# Shaping a nanobody against a DUF6922 protein

The target was a DUF6922 domain-containing protein from a Deltaproteobacteria bacterium.

Target sequence: MIKPETIPDHILRCFWSYDLTKLDLDRHKNFIITQVLNYGDWQGVKWLYENYSEDDLKQVIKEPRRGLWFKRALNFWLTVLEIDLPPKEFDRATFR

Starting nanobody, numbered sequentially along the chain: QVQLQESGGGLVAAGGSLRLSCAASGNIKAPLRMGWYRQAPGKERELVASITFLGGTNYADSVKGRFTISRDNAKNTVYLAMASLKPEDTAVYYCAALVLYNTDSGDIHDNYRRYWGQGTQVTVSS

Co-folded model of the target and the binder:
Amino acid sequence: MIKPETIPDHILRCFWSYDLTKLDLDRHKNFIITQVLNYGDWQGVKWLYENYSEDDLKQVIKEPRRGLWFKRALNFWLTVLEIDLPPKEFDRATFR
Amino acid sequence: QVQLQESGGGLVAAGGSLRLSCAASGNIKAPLRMGWYRQAPGKERELVASITFLGGTNYADSVKGRFTISRDNAKNTVYLAMASLKPEDTAVYYCAALVLYNTDSGDIHDNYRRYWGQGTQVTVSS
Repeated sequence: MIKPETIPDHILRCFWSYDLTKLDLDRHKNFIITQVLNYGDWQGVKWLYENYSEDDLKQVIKEPRRGLWFKRALNFWLTVLEIDLPPKEFDRATFR
Repeated sequence: QVQLQESGGGLVAAGGSLRLSCAASGNIKAPLRMGWYRQAPGKERELVASITFLGGTNYADSVKGRFTISRDNAKNTVYLAMASLKPEDTAVYYCAALVLYNTDSGDIHDNYRRYWGQGTQVTVSS
């Protein structure tokens, strides 16, 4: 469970439509990583690496959930983490 | 403008060791990934090793177990420890960096660029 009093403001903006008291760092790992990698700034990314491993991030990027990704964000993280994603999987994961 | 300064190349006997260094300087907000490529005469440039800002590493199969990449975040410097060197490791070794150069505008996904060093010669005598 993420404790509301410990969440930085730059992380709060990634979850504006959700009840943060119901998010758990382990149970909701994929969702949290997805939201911060898509919407977060550099401070949000640094918060992610304080809570998750590079392998955790890679697992999310290797199997990106359908329709949740901005193209620029997904492309950026594939490039940084040196992950090849088939074009059909990329298209399925990104908006529109 | 980012500059990559390589050092540590040279001539070494087979079975020997070398340590390459690459220091990044200039307008850098974060080195997202740094690494080493090599190019032998008549061959294509190939990845040797890379390391991300999170510490994750990637190695070419031909160097696994013999080479170790590491970094010093305080100095924006990456190192390649090369052991059990073979004549086929002879090449020009190039430092490369993928650099995030602006974090103040909010959208990091468009504010990165790749840079290359000038190369350093490594020669392994048989």

Every structure and binding outcome here came from computation, and nothing was measured.

## 1. Positions 32 and 112

We began by changing the nanobody's L to Y at position 32 and Y to E at position 112. Predicted binding was far weaker, with no reliable placement on the target. L32, in CDR1, had nestled against the target's W42, F76 and V80, while Y112, in CDR3, had also leaned on F76. Extra bulk or a new charge may have upset that hydrophobic patch.

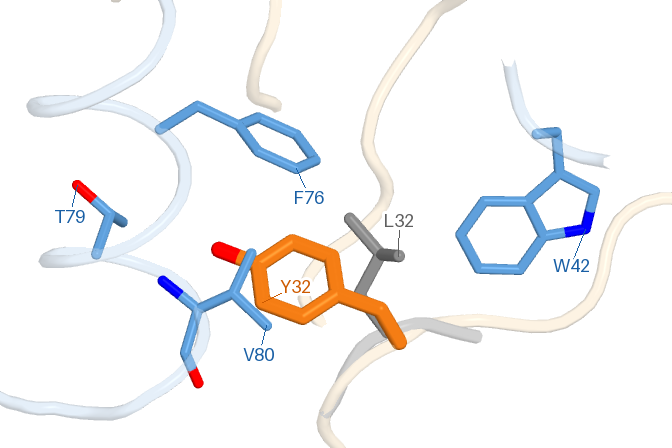
L to Y at position 32, overlaid on the earlier pose near target W42, F76 and V80, with the old side chain gray, the new one orange and target residues blue. These views use one predicted model apiece and draw its polar contacts as dashes; the discussion ignores those that don't recur across predictions.

## 2. Positions 31, 54 and 106

Next came P to V at position 31, L to Y at position 54 and G to S at position 106. The modelled interaction got stronger, and this became the best design so far.

Position 31 made no consistent contact either way. In CDR2, leucine had touched the target's Y49 and E54, whereas tyrosine touched only Y49, perhaps benefiting from contact between aromatic rings. Serine, like glycine, merely grazed the target around G40. The contacts didn't single out a cause.

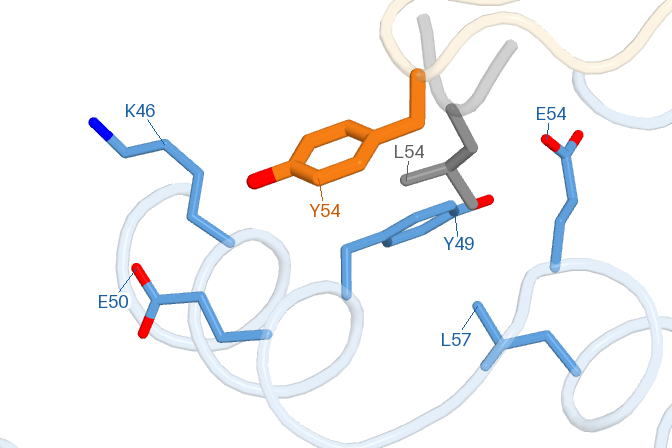
L to Y at position 54, near target Y49, E54 and L57.

## 3. Positions 98, 106 and 108

With L to S at position 98, S to K at position 106 and I to T at position 108, predicted binding became much weaker. No dependable complex emerged. L98 had covered the target's V80, and I108 had lain against its D41, W42 and F76. Smaller polar side chains probably covered that surface poorly, though the lysine could also have contributed.

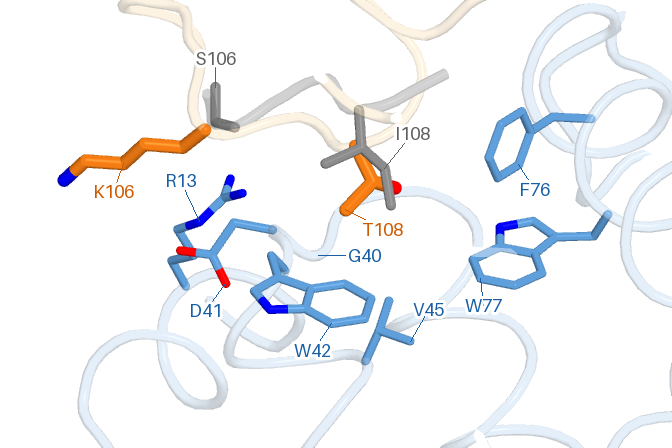
I to T at position 108 and S to K at position 106, near target D41, W42 and F76.

## 4. Positions 33, 54 and 112

This step combined R to I at position 33, Y to M at position 54 and Y to F at position 112, and the modelled interaction got weaker. Methionine still reached the target's Y49, and phenylalanine its F76. But look at R33. It had formed a salt bridge with the target's E82 and hydrogen bonds to the backbone of T79 and V80. Isoleucine offered only nonpolar contact, a plausible source of the loss.

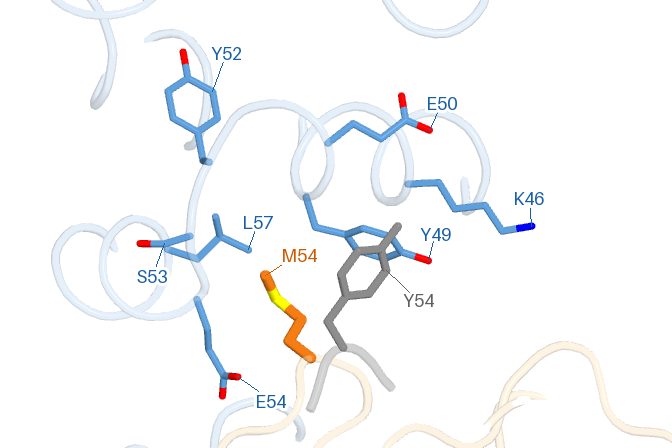
Y to M at position 54, near target Y49 and E54.

## 5. Positions 108 and 112

Changing I to P at position 108 and Y to W at position 112 left predicted binding far weaker and the nanobody's position uncertain. Both original residues had touched the target's F76. Proline restricts the backbone and tryptophan needs more room, so either might have distorted this stretch of CDR3.

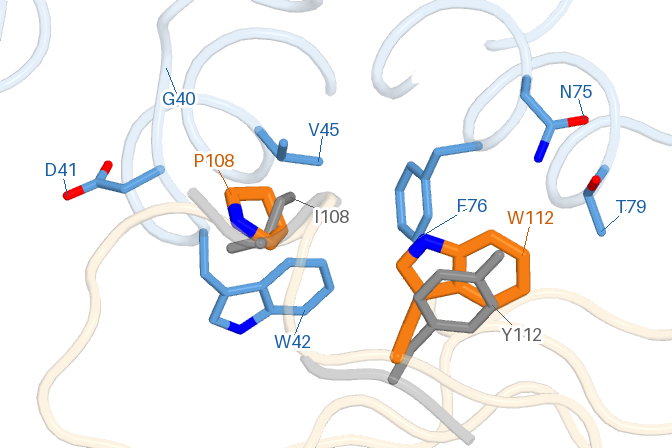
I to P at position 108 and Y to W at position 112, near target W42, F76 and T79.

## 6. Positions 32, 112 and 114

Here we had L to I at position 32, Y to F at position 112 and R to I at position 114. Predicted binding was weaker. I32 kept leucine's partners and added the target's W77, F112 stayed on F76, and position 114 still only brushed T79. Elsewhere, the nanobody's G56 and N58 lost hydrogen bonds to the target's E54 and E82. The added hydrophobic contact may not have made up for them.

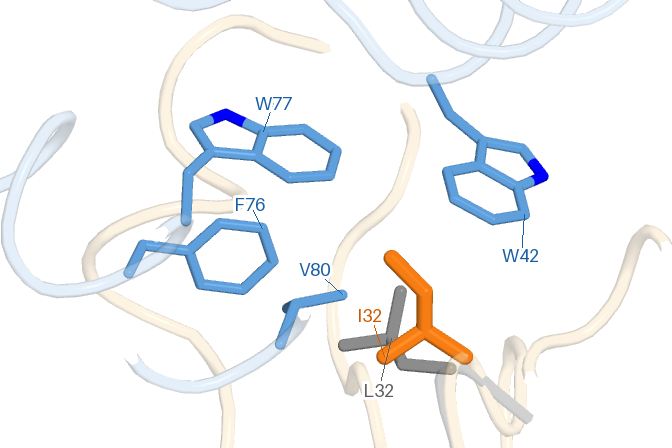
L to I at position 32, near target W42, F76, W77 and V80.

## 7. Positions 32, 50 and 107

After L to E at position 32, S to A at position 50 and D to E at position 107, the modelled interaction got much weaker. The nanobody found no convincing fit. A charge on the hydrophobic patch beneath L32 was the obvious suspect. However, alanine also removed the hydroxyl that had bonded to the target's E82, and glutamate lengthened the side chain paired with its R72.

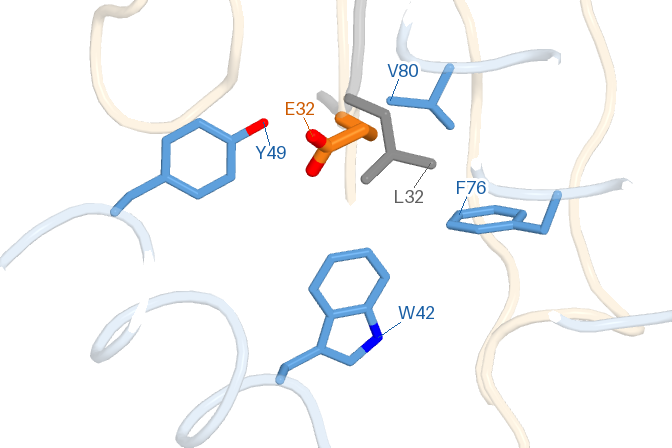
L to E at position 32, near target W42, F76 and V80.

## 8. Positions 103, 109 and 110

Within CDR3, T to M at position 103, H to I at position 109 and D to E at position 110 gave weaker predicted binding. E110 preserved the salt bridge to the target's R72, but M103 let go of W42. Isoleucine stayed against the target's R72, A73 and F76, yet could not supply histidine's hydrogen bond to the L37 backbone. New hydrogen bonds from the nanobody's S106 and I108 apparently did not compensate.

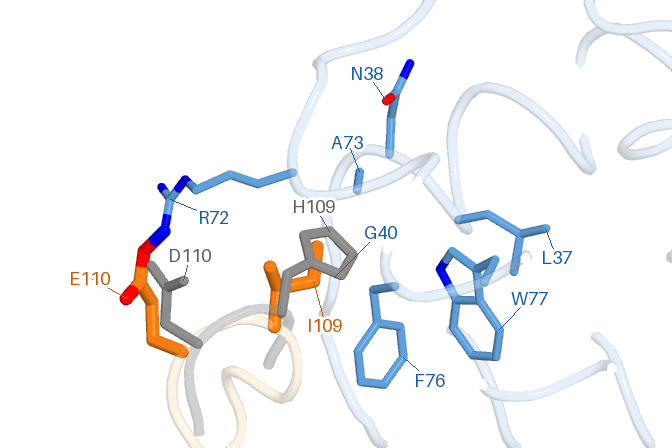
H to I at position 109 and D to E at position 110, near target L37, N38, R72 and F76.

## 9. Positions 53, 56 and 109

Then came F to V at position 53, G to L at position 56 and H to I at position 109. Predicted binding was far weaker, without a trustworthy binding arrangement. F53 had touched the target's W42 and Y49, and G56 had bonded through its backbone to the target's E54. Since I109 had allowed a defined complex in step 8, the smaller valine or the loss of glycine's flexibility probably added to the damage.

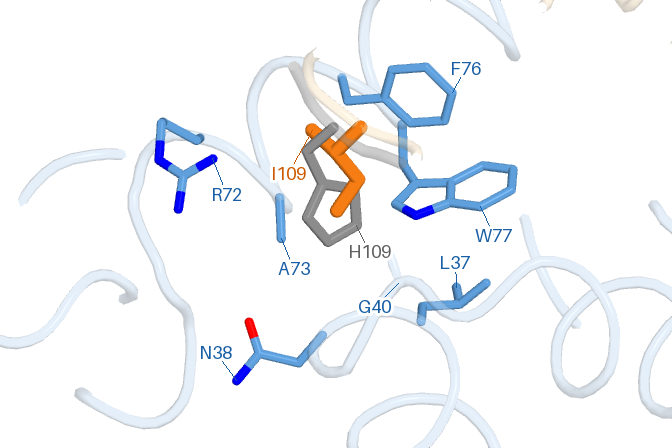
H to I at position 109, near target L37, N38, A73 and F76.

## 10. Positions 32 and 98

The pair L to R at position 32 and L to T at position 98 made the modelled interaction much weaker, and no clear docking position remained. Both leucines had rested on the target's V80. A charged group and a hydroxyl both prefer water, so they probably made poor partners for that nonpolar side chain.

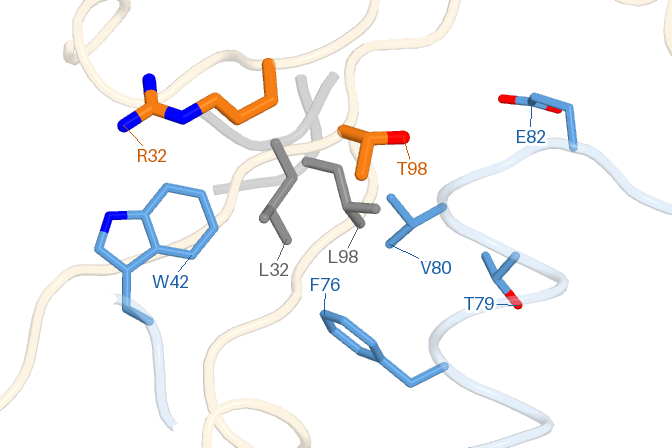
L to R at position 32 and L to T at position 98, near target W42, F76 and V80.

## 11. Positions 50, 53 and 106

This step brought S to R at position 50, F to V at position 53 and S to G at position 106. Predicted binding came out weaker. Arginine replaced serine's hydrogen bond to the target's E82 with a salt bridge, which sounded attractive. But V53 kept only the target's W42 and lost Y49, while G106 hardly met the target. The missing aromatic ring may have outweighed the new charge pair.

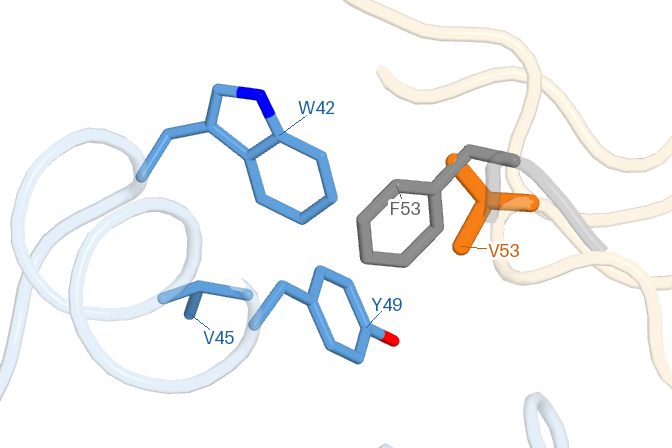
F to V at position 53, near target W42, V45 and Y49.

## 12. Positions 100 and 107

With L to F at position 100 and D to F at position 107, the modelled interaction got far weaker and the complex was poorly defined. L100 had touched the target's W42, where a ring may have been too bulky. D107 had formed a salt bridge with the target's R72, which phenylalanine could not do.

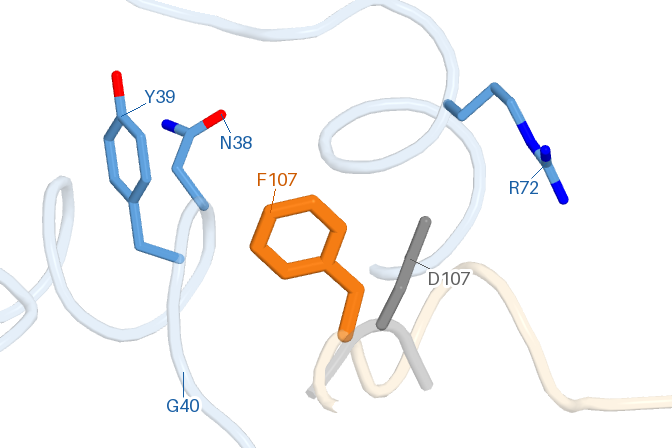
D to F at position 107, near target N38, Y39 and R72.

## 13. Positions 52 and 102

We moved on to T to N at position 52 and N to D at position 102. Predicted binding was stronger, making this the best design so far.

Asparagine kept threonine's hydrogen bond to the target's E54, while position 102 remained without a lasting contact. Now consider the neighbours. The nanobody's F53 gained the target's V80, and its Y54 lay against the target's Y49, S53, E54 and L57, with a hydrogen bond to the Y52 backbone. CDR2 may have settled more snugly, although the nanobody's N58 and T103 lost contacts, and neither change was tested alone.

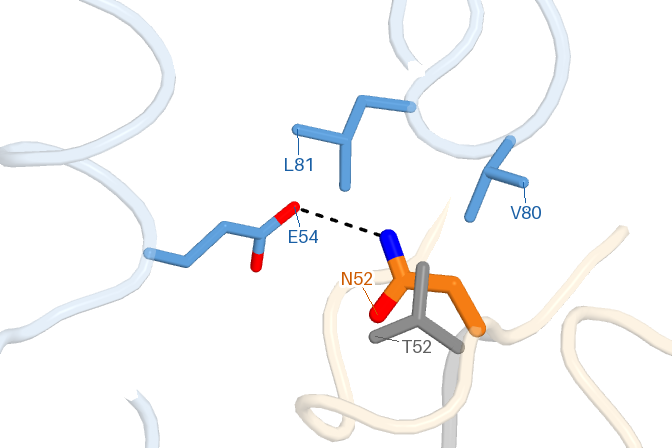
T to N at position 52, near target E54, V80 and L81.

## 14. Positions 50, 110 and 112

For S to T at position 50, D to E at position 110 and Y to I at position 112, predicted binding was much weaker. The nanobody could not be placed with any certainty. E110 had kept its salt bridge in step 8, so suspicion fell more on losing the ring against the target's F76, or on crowding the hydrogen bond from position 50 to its E82.

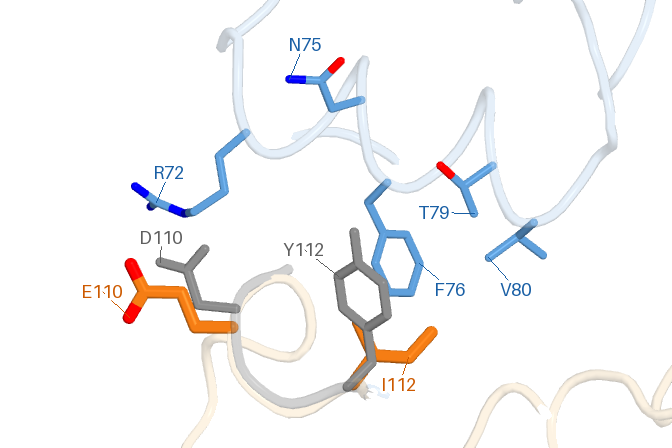
Y to I at position 112 and D to E at position 110, near target R72, F76 and T79.

## 15. Positions 31, 52 and 54

This step restored starting residues: V to P at position 31, N to T at position 52 and Y to L at position 54. The modelled interaction got far weaker. Position 31 stayed out of contact, and T52 still bonded to the target's E54. Leucine, though, touched only the target's Y49 and E54, giving up tyrosine's wider reach and its bond to the target backbone. That suggested tyrosine mattered, without isolating it.

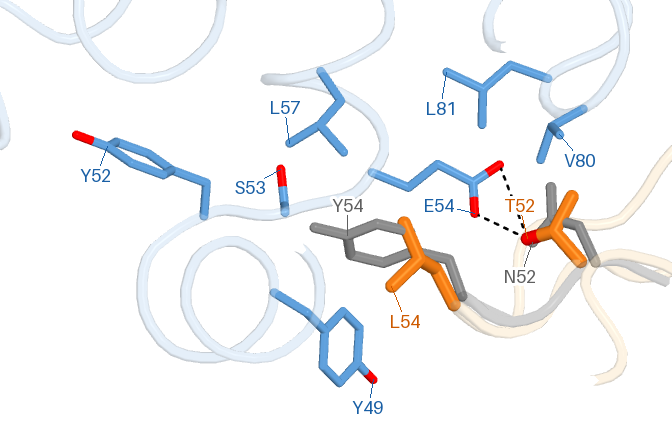
Y to L at position 54 and N to T at position 52, near target Y49, Y52, E54 and L57.

## 16. Positions 54 and 109

Changing Y to I at position 54 and H to F at position 109 led to weaker predicted binding. I54 retained only the target's Y49. F109 touched the same residues as histidine, the target's N38, R72, A73 and F76, but made no bond to its L37 backbone. At both sites, a ring carrying a polar group seemed more useful than a purely nonpolar side chain.

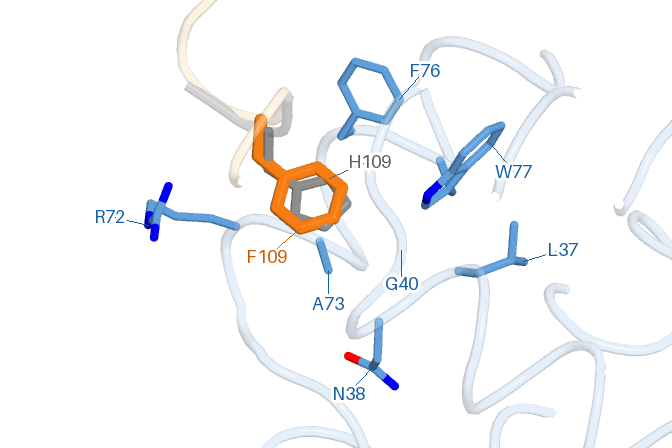
H to F at position 109, near target L37, N38, R72 and F76.

## 17. Positions 32, 54 and 107

Next were L to Y at position 32, Y to R at position 54 and D to Y at position 107. Predicted binding was far weaker, and the nanobody shifted on the target. Y32 left the target's F76 and hydrogen-bonded to its Y49, while R54 kept only Y49. Y107 traded the R72 salt bridge for contact with the target's Y39 and F70. The new contacts appeared to be poor substitutes for the old.

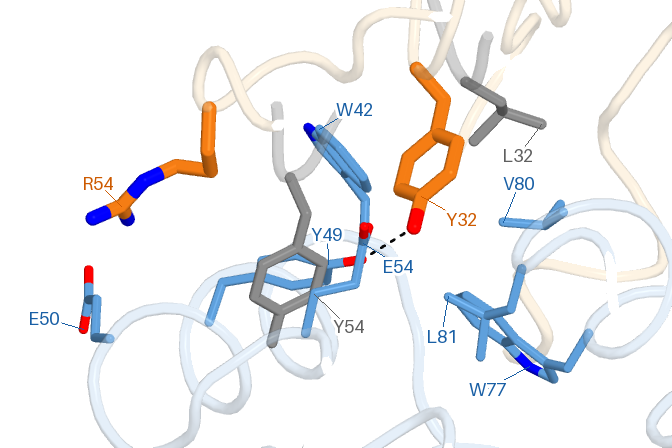
L to Y at position 32 and Y to R at position 54, near target W42, Y49 and E54.

## 18. Positions 32, 98 and 100

Together, L to F at position 32, L to V at position 98 and L to S at position 100 made the modelled interaction much weaker. F32 kept leucine's partners, but V98 touched the target's T79 instead of V80, and S100 lost W42. The nanobody's F53 also came away from the target's W77 and V80. Thinner coverage of the hydrophobic patch was a likely explanation.

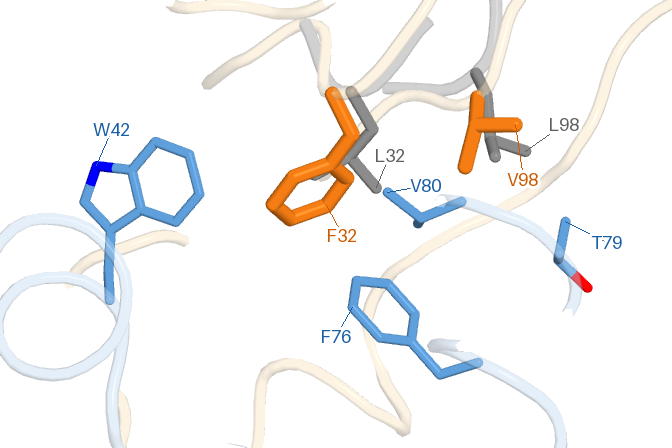
L to F at position 32 and L to V at position 98, near target W42, F76, T79 and V80.

## What the predictions favored

The best design overall came from step 13. It carried P to V at position 31, T to N at position 52, L to Y at position 54, N to D at position 102 and G to S at position 106. Its predicted binding was far stronger than the start's, with moderate confidence in the modelled interface.

Final sequence: QVQLQESGGGLVAAGGSLRLSCAASGNIKAVLRMGWYRQAPGKERELVASINFYGGTNYADSVKGRFTISRDNAKNTVYLAMASLKPEDTAVYYCAALVLYDTDSSDIHDNYRRYWGQGTQVTVSS

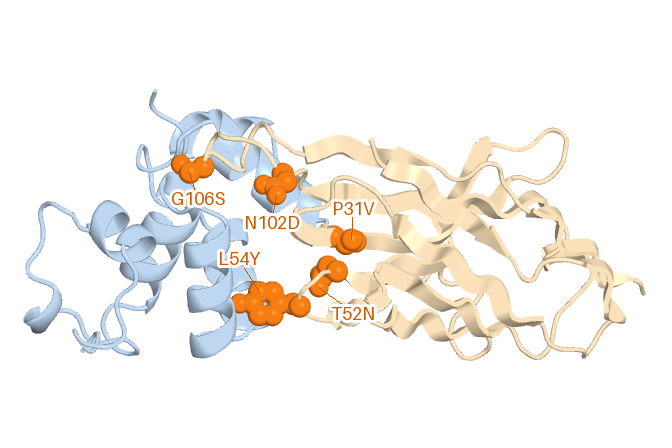
The final complex, with the target pale blue, the nanobody pale orange and side chains that differ from the start as orange spheres.

So what did this target want? Because changes always came in groups, these preferences remained inferences. The predictions favored hydrophobic cover over the target's W42, F76 and V80, supplied by the nanobody's L32, L98, L100 and I108 and the rings of F53 and Y112.

Around that core, they favored matched polar partners from the nanobody: R33 and S50 for the target's E82, N52 for its E54, and the acidic D107 and D110 for its R72. Rings able to hydrogen-bond to the target's backbone suited positions 54 and 109, as tyrosine and histidine respectively.

They disfavored designs that put charged or small polar residues on the hydrophobic patch, enlarged L32 or L100, shrank F53, or gave up those salt bridges and backbone hydrogen bonds, even when new contacts appeared in exchange.